The target is a VOC family protein from Pseudomonadota.

Target sequence: MSIFHLAFNVDDLDSTRAFYGTLLGCPEGRSSETWVDFDFFGHQLSCHLGQPFASAPTGKVGVHKVPMPHFGAVLPMAEWRALADRLAKHGTAFILAPQIRFEGQPGEQSTMFFSDPSGNPIEIKGMARLDGAFAT

Starting binder sequence: SAYQRLLRHADFIFSRQGPALDEAVARSGDRRLKRKAIRKFKRAVRKYKAIKRAGINSPRLPRLVRKAHKANRASYDALKALERTI

This is the structural model for those sequences.
Amino acid sequence: MSIFHLAFNVDDLDSTRAFYGTLLGCPEGRSSETWVDFDFFGHQLSCHLGQPFASAPTGKVGVHKVPMPHFGAVLPMAEWRALADRLAKHGTAFILAPQIRFEGQPGEQSTMFFSDPSGNPIEIKGMARLDGAFAT
Amino acid sequence: SAYQRLLRHADFIFSRQGPALDEAVARSGDRRLKRKAIRKFKRAVRKYKAIKRAGINSPRLPRLVRKAHKANRASYDALKALERTI
């Protein structure tokens, strides 16, 4: 079994911990004075002090422009709903507000876009079954 | 600026850690870890306020920033330890 790994820059480690560790509830891994790792829904994010990558609103979700590049995870729908509610309660400024497509149907899927405190864009998707992410 | 980004990050930190601390204090029965987490949080807030008072041009900023990061890390670690008692 393999685990996805992504390393990227953040401009403040304390706010990064408050976001990934406290708001998102991701367990912290190893760290140093200049980087910190998180268990991000079973995948490894490695956050290093530095200048965050540039992004531009050049992606599309339906009629909406979304930032490129972005990263994230696909969650079971129930966990996606719980996270969306938590983020909304905490006053998250969504890039694309939580929305569900084909609700109640076999093709039900959902998405939301937001940023970490360094401006890194994140998409969290929801699906009724996770293996549907690999359907052909 | 770096100074303005730091102040913006501080606002985010305490908007997340404050409510999380309140919840953990309400739910935990561990009085020692509650007191420690509260003390470390208050110290972290004071250190960031010192940065704000010093202003963008203070020659003391590098030292103040290092002290604030250390205090915040101690506060964060104490919060996580308290949360594990729930």

All structures are computed rather than measured, and each effect reflects how a structure prediction model rates the interface.

The first mutant carries the binder edit R8M, and predicted binding is greatly reduced. R8, on helix 1, only grazes target P117, yet with methionine there the binder has no reliable placement. So slight a contact does not explain the loss. The starting design remains the current lead.

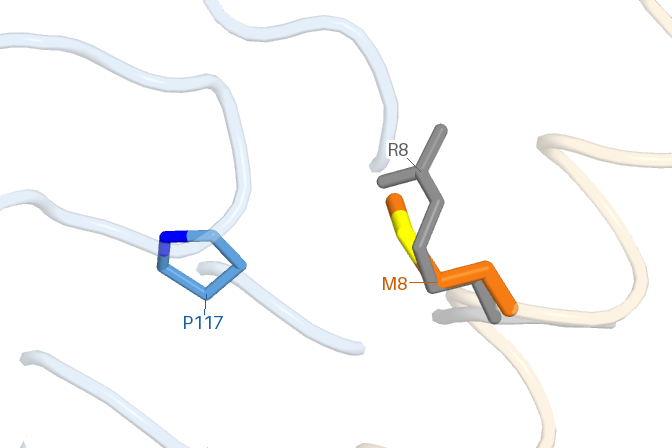
R8M is overlaid on the earlier design's pose near target P117, with the old side chain gray, the new one orange and the target residue blue. The close-ups each come from a single predicted structure, whose polar contacts are dashed; the text goes by what most predictions agree on, which may be fewer bonds.

F12Y leaves predicted binding essentially unchanged. Both rings rest against target S15, A18, F19 and P117, so the site appears to accommodate an added hydroxyl without profiting from it. F12 stays.

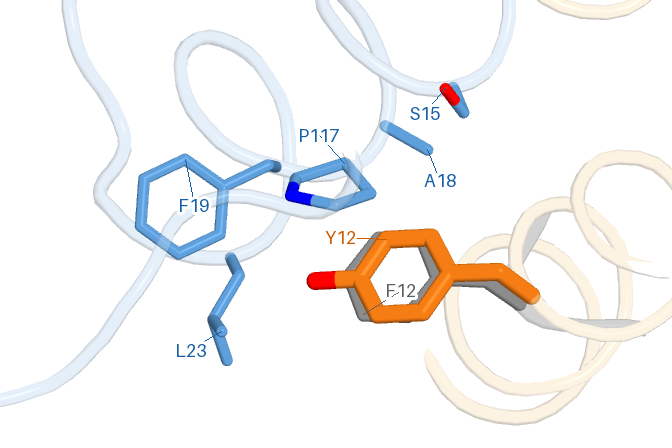
F12Y is shown with target S15, A18, F19, L23 and P117.

With A20S, predicted affinity is much lower. The alanine on helix 1 lightly touches target T22, whereas serine hydrogen-bonds to target R86. Binder E23 gains a salt bridge to that arginine, and binder Q17 loses its hydrogen bond to T22. The new polar contacts may come with a less favorable seating of the helix, and the edit is dropped.

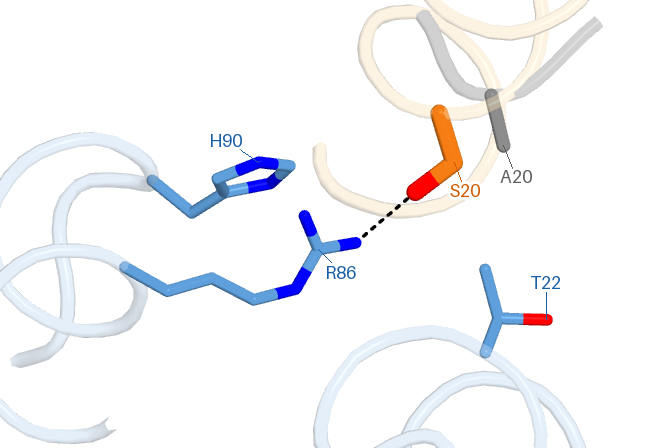
A20S is shown with target T22, R86 and H90.

I13W improves predicted binding. Isoleucine on helix 1 lies against target D14 and S15, while tryptophan spans D14 and A18. Binder H9 also gains contact with target D11, although binder Y48 loses its hydrogen bond to D14. A broad ring probably covers this stretch of target helix better. This mutant becomes the current lead.

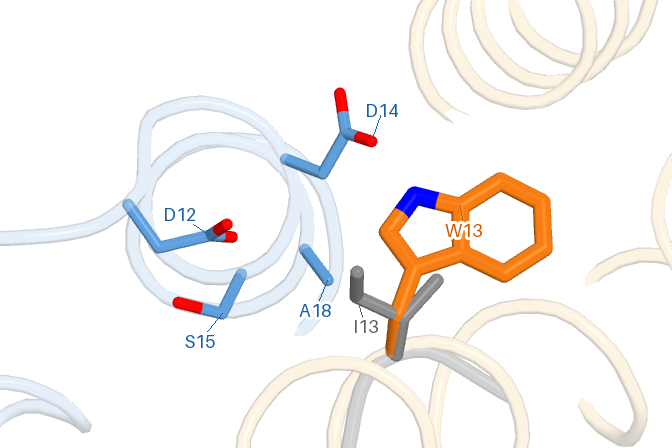
I13W is shown with target D12, D14, S15 and A18.

Combining R16Y with I56E gives higher predicted affinity. Arginine on helix 1 meets target A18, L23 and H90; tyrosine keeps these and adds F19 and P117. Meanwhile, binder R5 loses its salt bridge to target D11, and binder F12 loses contact with S15 and A18. Position 56, in a loop, has no consistent target contact in either form. A better fit of tyrosine to a mostly nonpolar patch is plausible, but the edits are not tested separately. Both are carried forward.

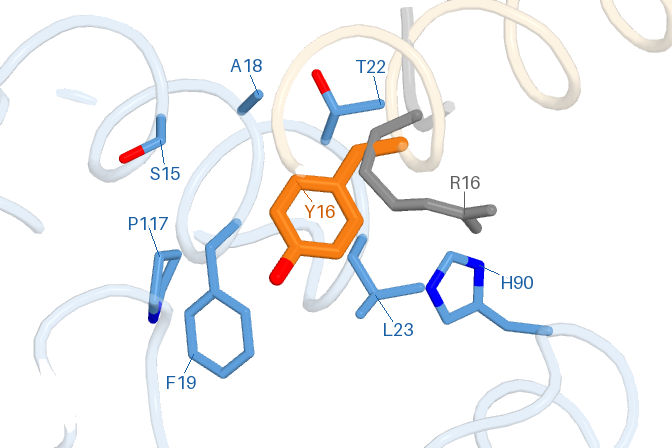
R16Y is shown with target residues including A18, F19, L23, H90 and P117.

The pair W13M and K80S sharply reduces predicted binding, leaving no dependable bound arrangement. It removes both the ring covering target D14 and A18 and the helix 3 lysine that hydrogen-bonds to the backbone of target G21. Either loss could be responsible, and neither edit is kept.

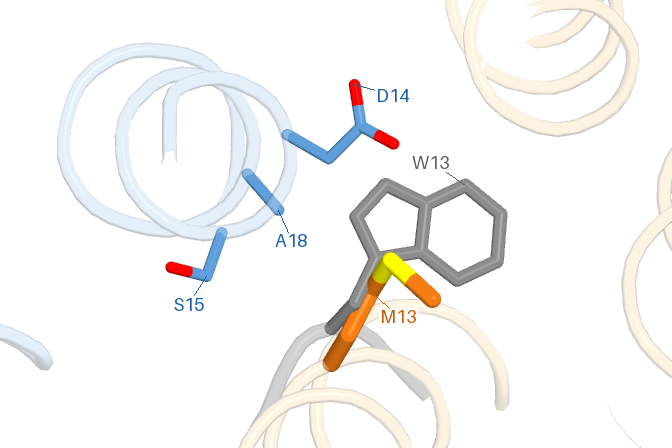
W13M is overlaid on the earlier design's pose beside target D14, S15 and A18.

For R8L with N72Y, predicted affinity is far lower. In the current lead, R8 hydrogen-bonds to the backbone of target P117, and N72 on helix 3 touches and hydrogen-bonds to target D14. Leucine cannot supply the first bond, and tyrosine may be too large to preserve the second. The mutant cannot be placed with confidence, so these remain inferences, and both edits are discarded.

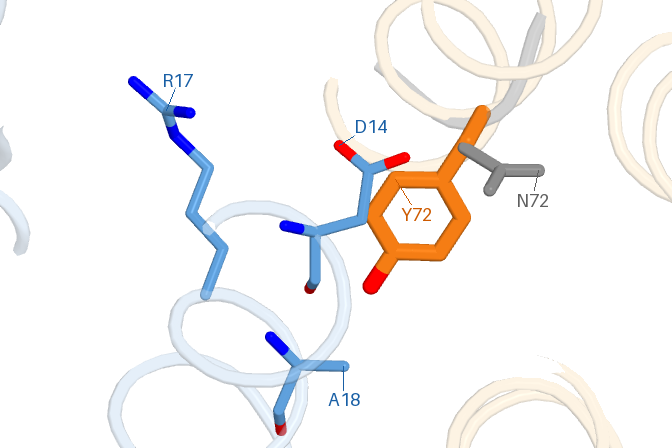
N72Y is overlaid on the earlier design's pose beside target D14, R17 and A18.

Q17F greatly reduces predicted binding. Glutamine on helix 1 sits against target A18 and T22 and hydrogen-bonds to T22, whereas phenylalanine merely brushes T22. The rigid ring seems to fit poorly here, and a new contact between binder Y76 and target G21 does not compensate. Q17 is retained.

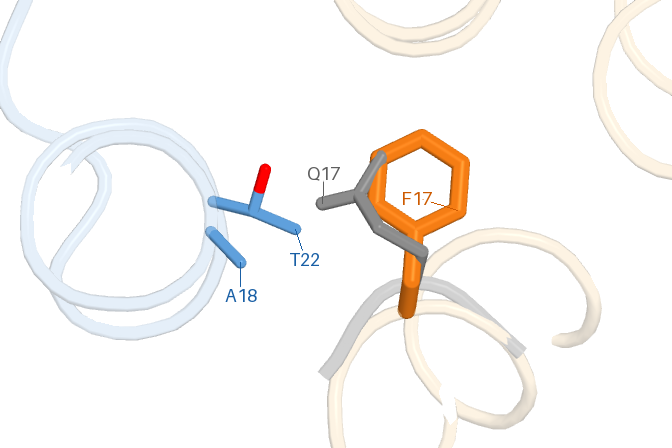
Q17F is shown with target A18 and T22.

After H9N, on helix 1, predicted binding is about the same. Asparagine preserves the hydrogen bonds to target D11 and S15 and still rests against D12 and S15, but gives up packing with D11 and P117. This suggests that the polar contacts matter more than the ring. The current lead keeps H9.

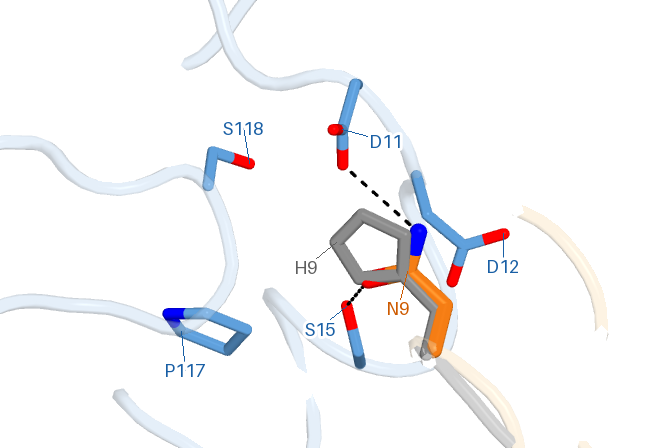
H9N is shown with target D11, D12, S15, P117 and S118.

Together, W13F and Y16V improve predicted binding. Phenylalanine covers target D14 and A18 as tryptophan does. Valine keeps target A18 and L23, adds T22 and gives up F19, H90 and P117, while binder F12 regains contact with S15 and F19. Smaller neighbors may let F12 settle more closely, though the gain cannot be assigned to either edit alone. The double mutant becomes the current lead.

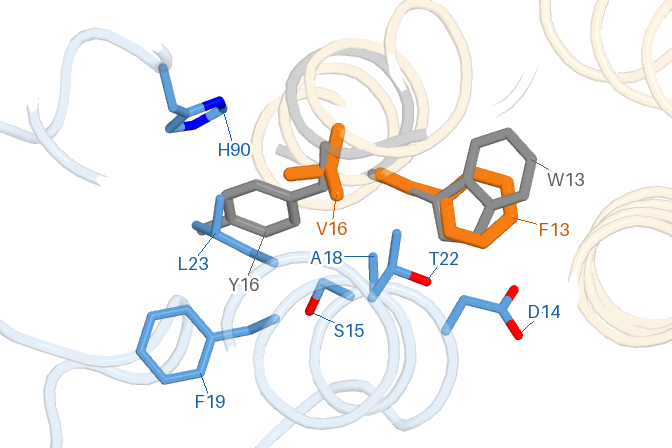
Y16V and W13F are shown with target D14, S15, A18, F19, T22, L23 and H90.

When F12H is paired with R73M, predicted affinity is much lower and no reliable complex emerges. Histidine puts a more polar ring where F12 meets target S15, F19 and P117. Methionine removes a positive charge on helix 3 that lies against the similarly charged target R17, but also removes the salt bridge to target E28. Either edit might account for the drop, and both are set aside.

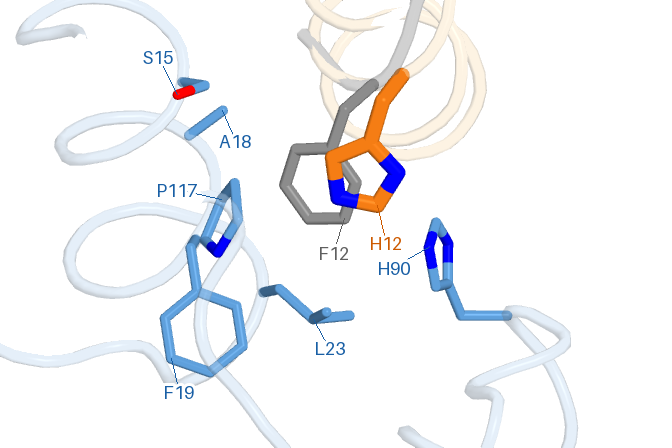
F12H is overlaid on the earlier design's pose among target residues including S15, F19 and P117.

Q17L leaves predicted binding roughly unchanged. Leucine retains contact with target A18 but loses the packing and hydrogen bond with T22, and binder F13 loses contact with A18. The T22 hydrogen bond therefore seems dispensable, so its loss alone is unlikely to explain Q17F or A20S. The current lead stands.

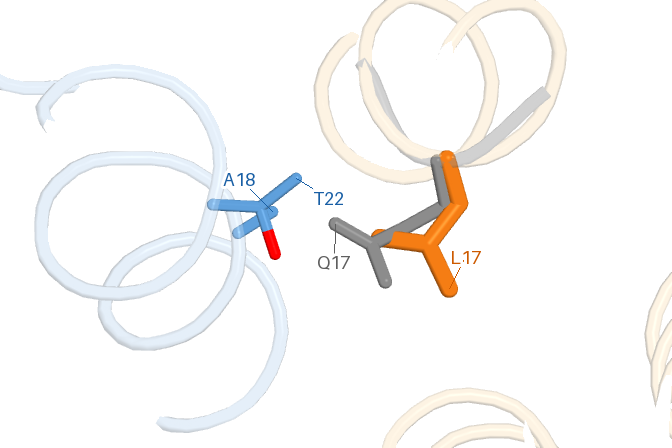
Q17L is shown with target A18 and T22.

Y3F makes no appreciable difference to predicted affinity. Neither ring at this early helix 1 position touches the target consistently, which fits a neutral result. The edit is not adopted.

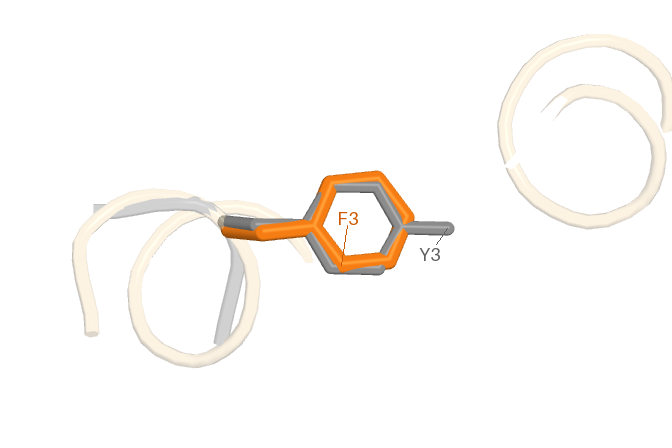
Y3F is shown with no target residue near enough to draw.

With F12N and F13L, predicted binding is reduced. Asparagine keeps target P117 but loses S15 and F19, and leucine touches target D14 and S15 in place of D14 and A18. Binder Y48 recovers its hydrogen bond to D14, but this apparently cannot offset the lost aromatic packing. The share of each edit is unknown, and both phenylalanines stay.

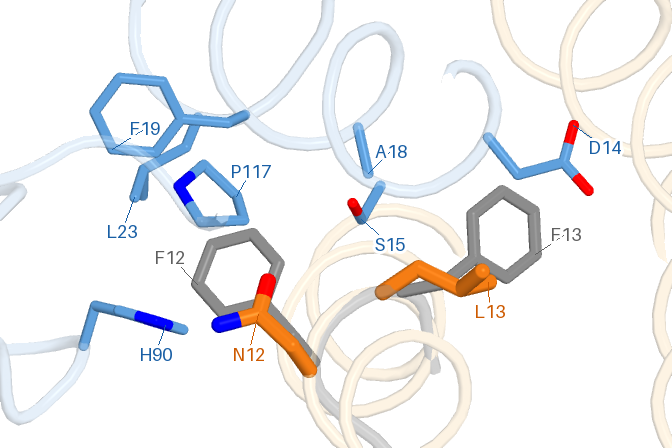
F12N and F13L are shown with target residues including D14, S15, A18, F19 and P117.

The mutant carrying V16E and E83D has lower predicted affinity. Glutamate still touches target A18 and L23, and trades T22 for packing and a hydrogen bond with H90. On helix 3, shortening E83 removes a glancing contact with T22. Placing a charge against nonpolar residues may cost more than the new bond returns, although E83D could contribute. Neither edit is kept.

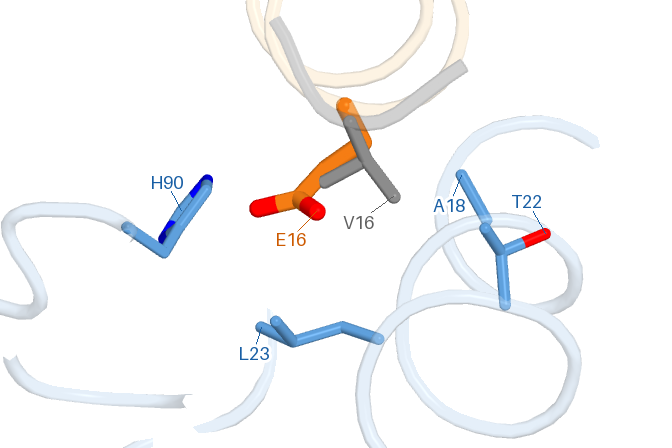
V16E is shown with target A18, T22, L23 and H90.

For Q17M, predicted binding is effectively unchanged. Methionine only skims target A18 and T22 and lacks the hydrogen bond of glutamine. As with leucine, a nonaromatic side chain seems acceptable even with less contact. Q17 stays.

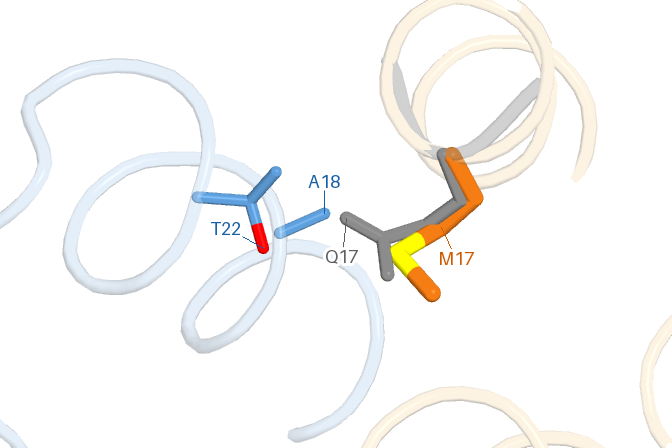
Q17M is shown with target A18 and T22.

V16I gives about the same predicted affinity as the current lead. Both branched side chains lie against target A18, T22 and L23, so the extra carbon reaches no new partner. Valine is retained.

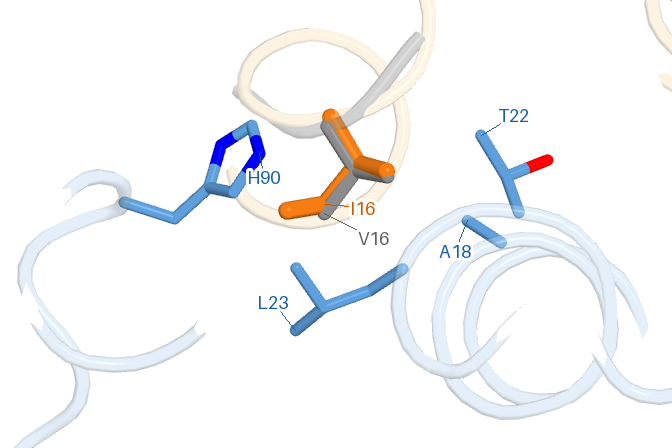
V16I is shown with target A18, T22, L23 and H90.

H9K with K40A leaves predicted binding largely unchanged. K9 still touches target D12 and S15, but replaces the histidine's hydrogen bonds with a salt bridge to D11 and a hydrogen bond to the P117 backbone. Binder R5 loses its packing with D11 and binder R8 its bond to P117, so gains and losses may cancel. Position 40, on helix 2, has no consistent target contact before or after. The current lead stands.

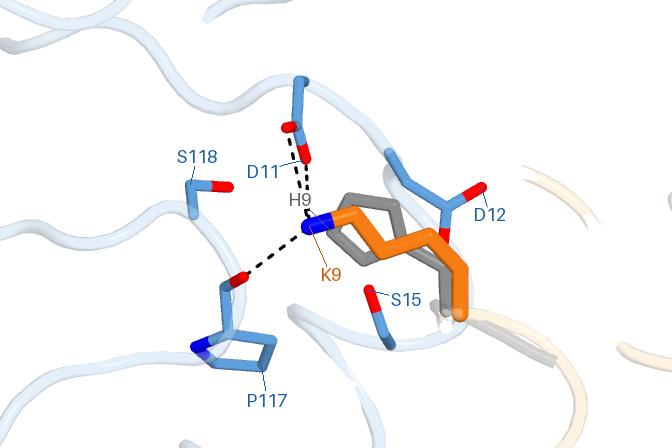
H9K is shown with target D11, D12, S15, P117 and S118.

The best design overall is the lead produced by W13F and Y16V. It differs from the start by I13F, R16V and I56E, with much higher predicted affinity and a confidently modelled interface.

Final binder sequence: SAYQRLLRHADFFFSVQGPALDEAVARSGDRRLKRKAIRKFKRAVRKYKAIKRAGENSPRLPRLVRKAHKANRASYDALKALERTI

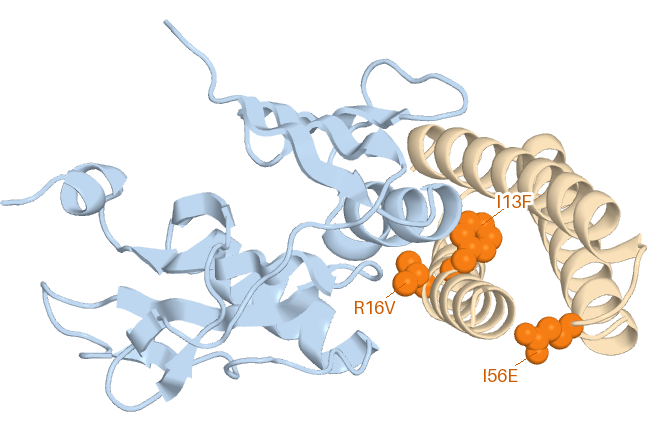
The final complex is shown with the target pale blue, the binder pale orange and the side chains that differ from the start as orange spheres.

Against this target, the predictions favor a nonpolar center on binder helix 1. Position 12 suits phenylalanine or tyrosine against target S15, F19 and P117. Position 13 suits an aromatic ring across target D14 and A18, and position 16 suits valine or isoleucine against target A18, T22 and L23.

Polar contacts surround that center in the model. Binder R5 pairs with target D11, and binder R8 bonds to the backbone of target P117. Position 9 accepts histidine, asparagine or lysine as a partner for target D11. On helix 3, H69 and N72 bond to target D14, R73 and Y76 engage target R17 and E28, and K80 bonds to the backbone of target G21, though none of these helix 3 residues is tested alone.

The predictions argue against methionine at binder position 8, serine at 20 and phenylalanine at 17, where glutamine, leucine and methionine all serve. Less certainly, because the evidence comes from paired edits, they also disfavor histidine or asparagine at 12, a negative charge at 16, and removal of the polar contacts at 72, 73 and 80.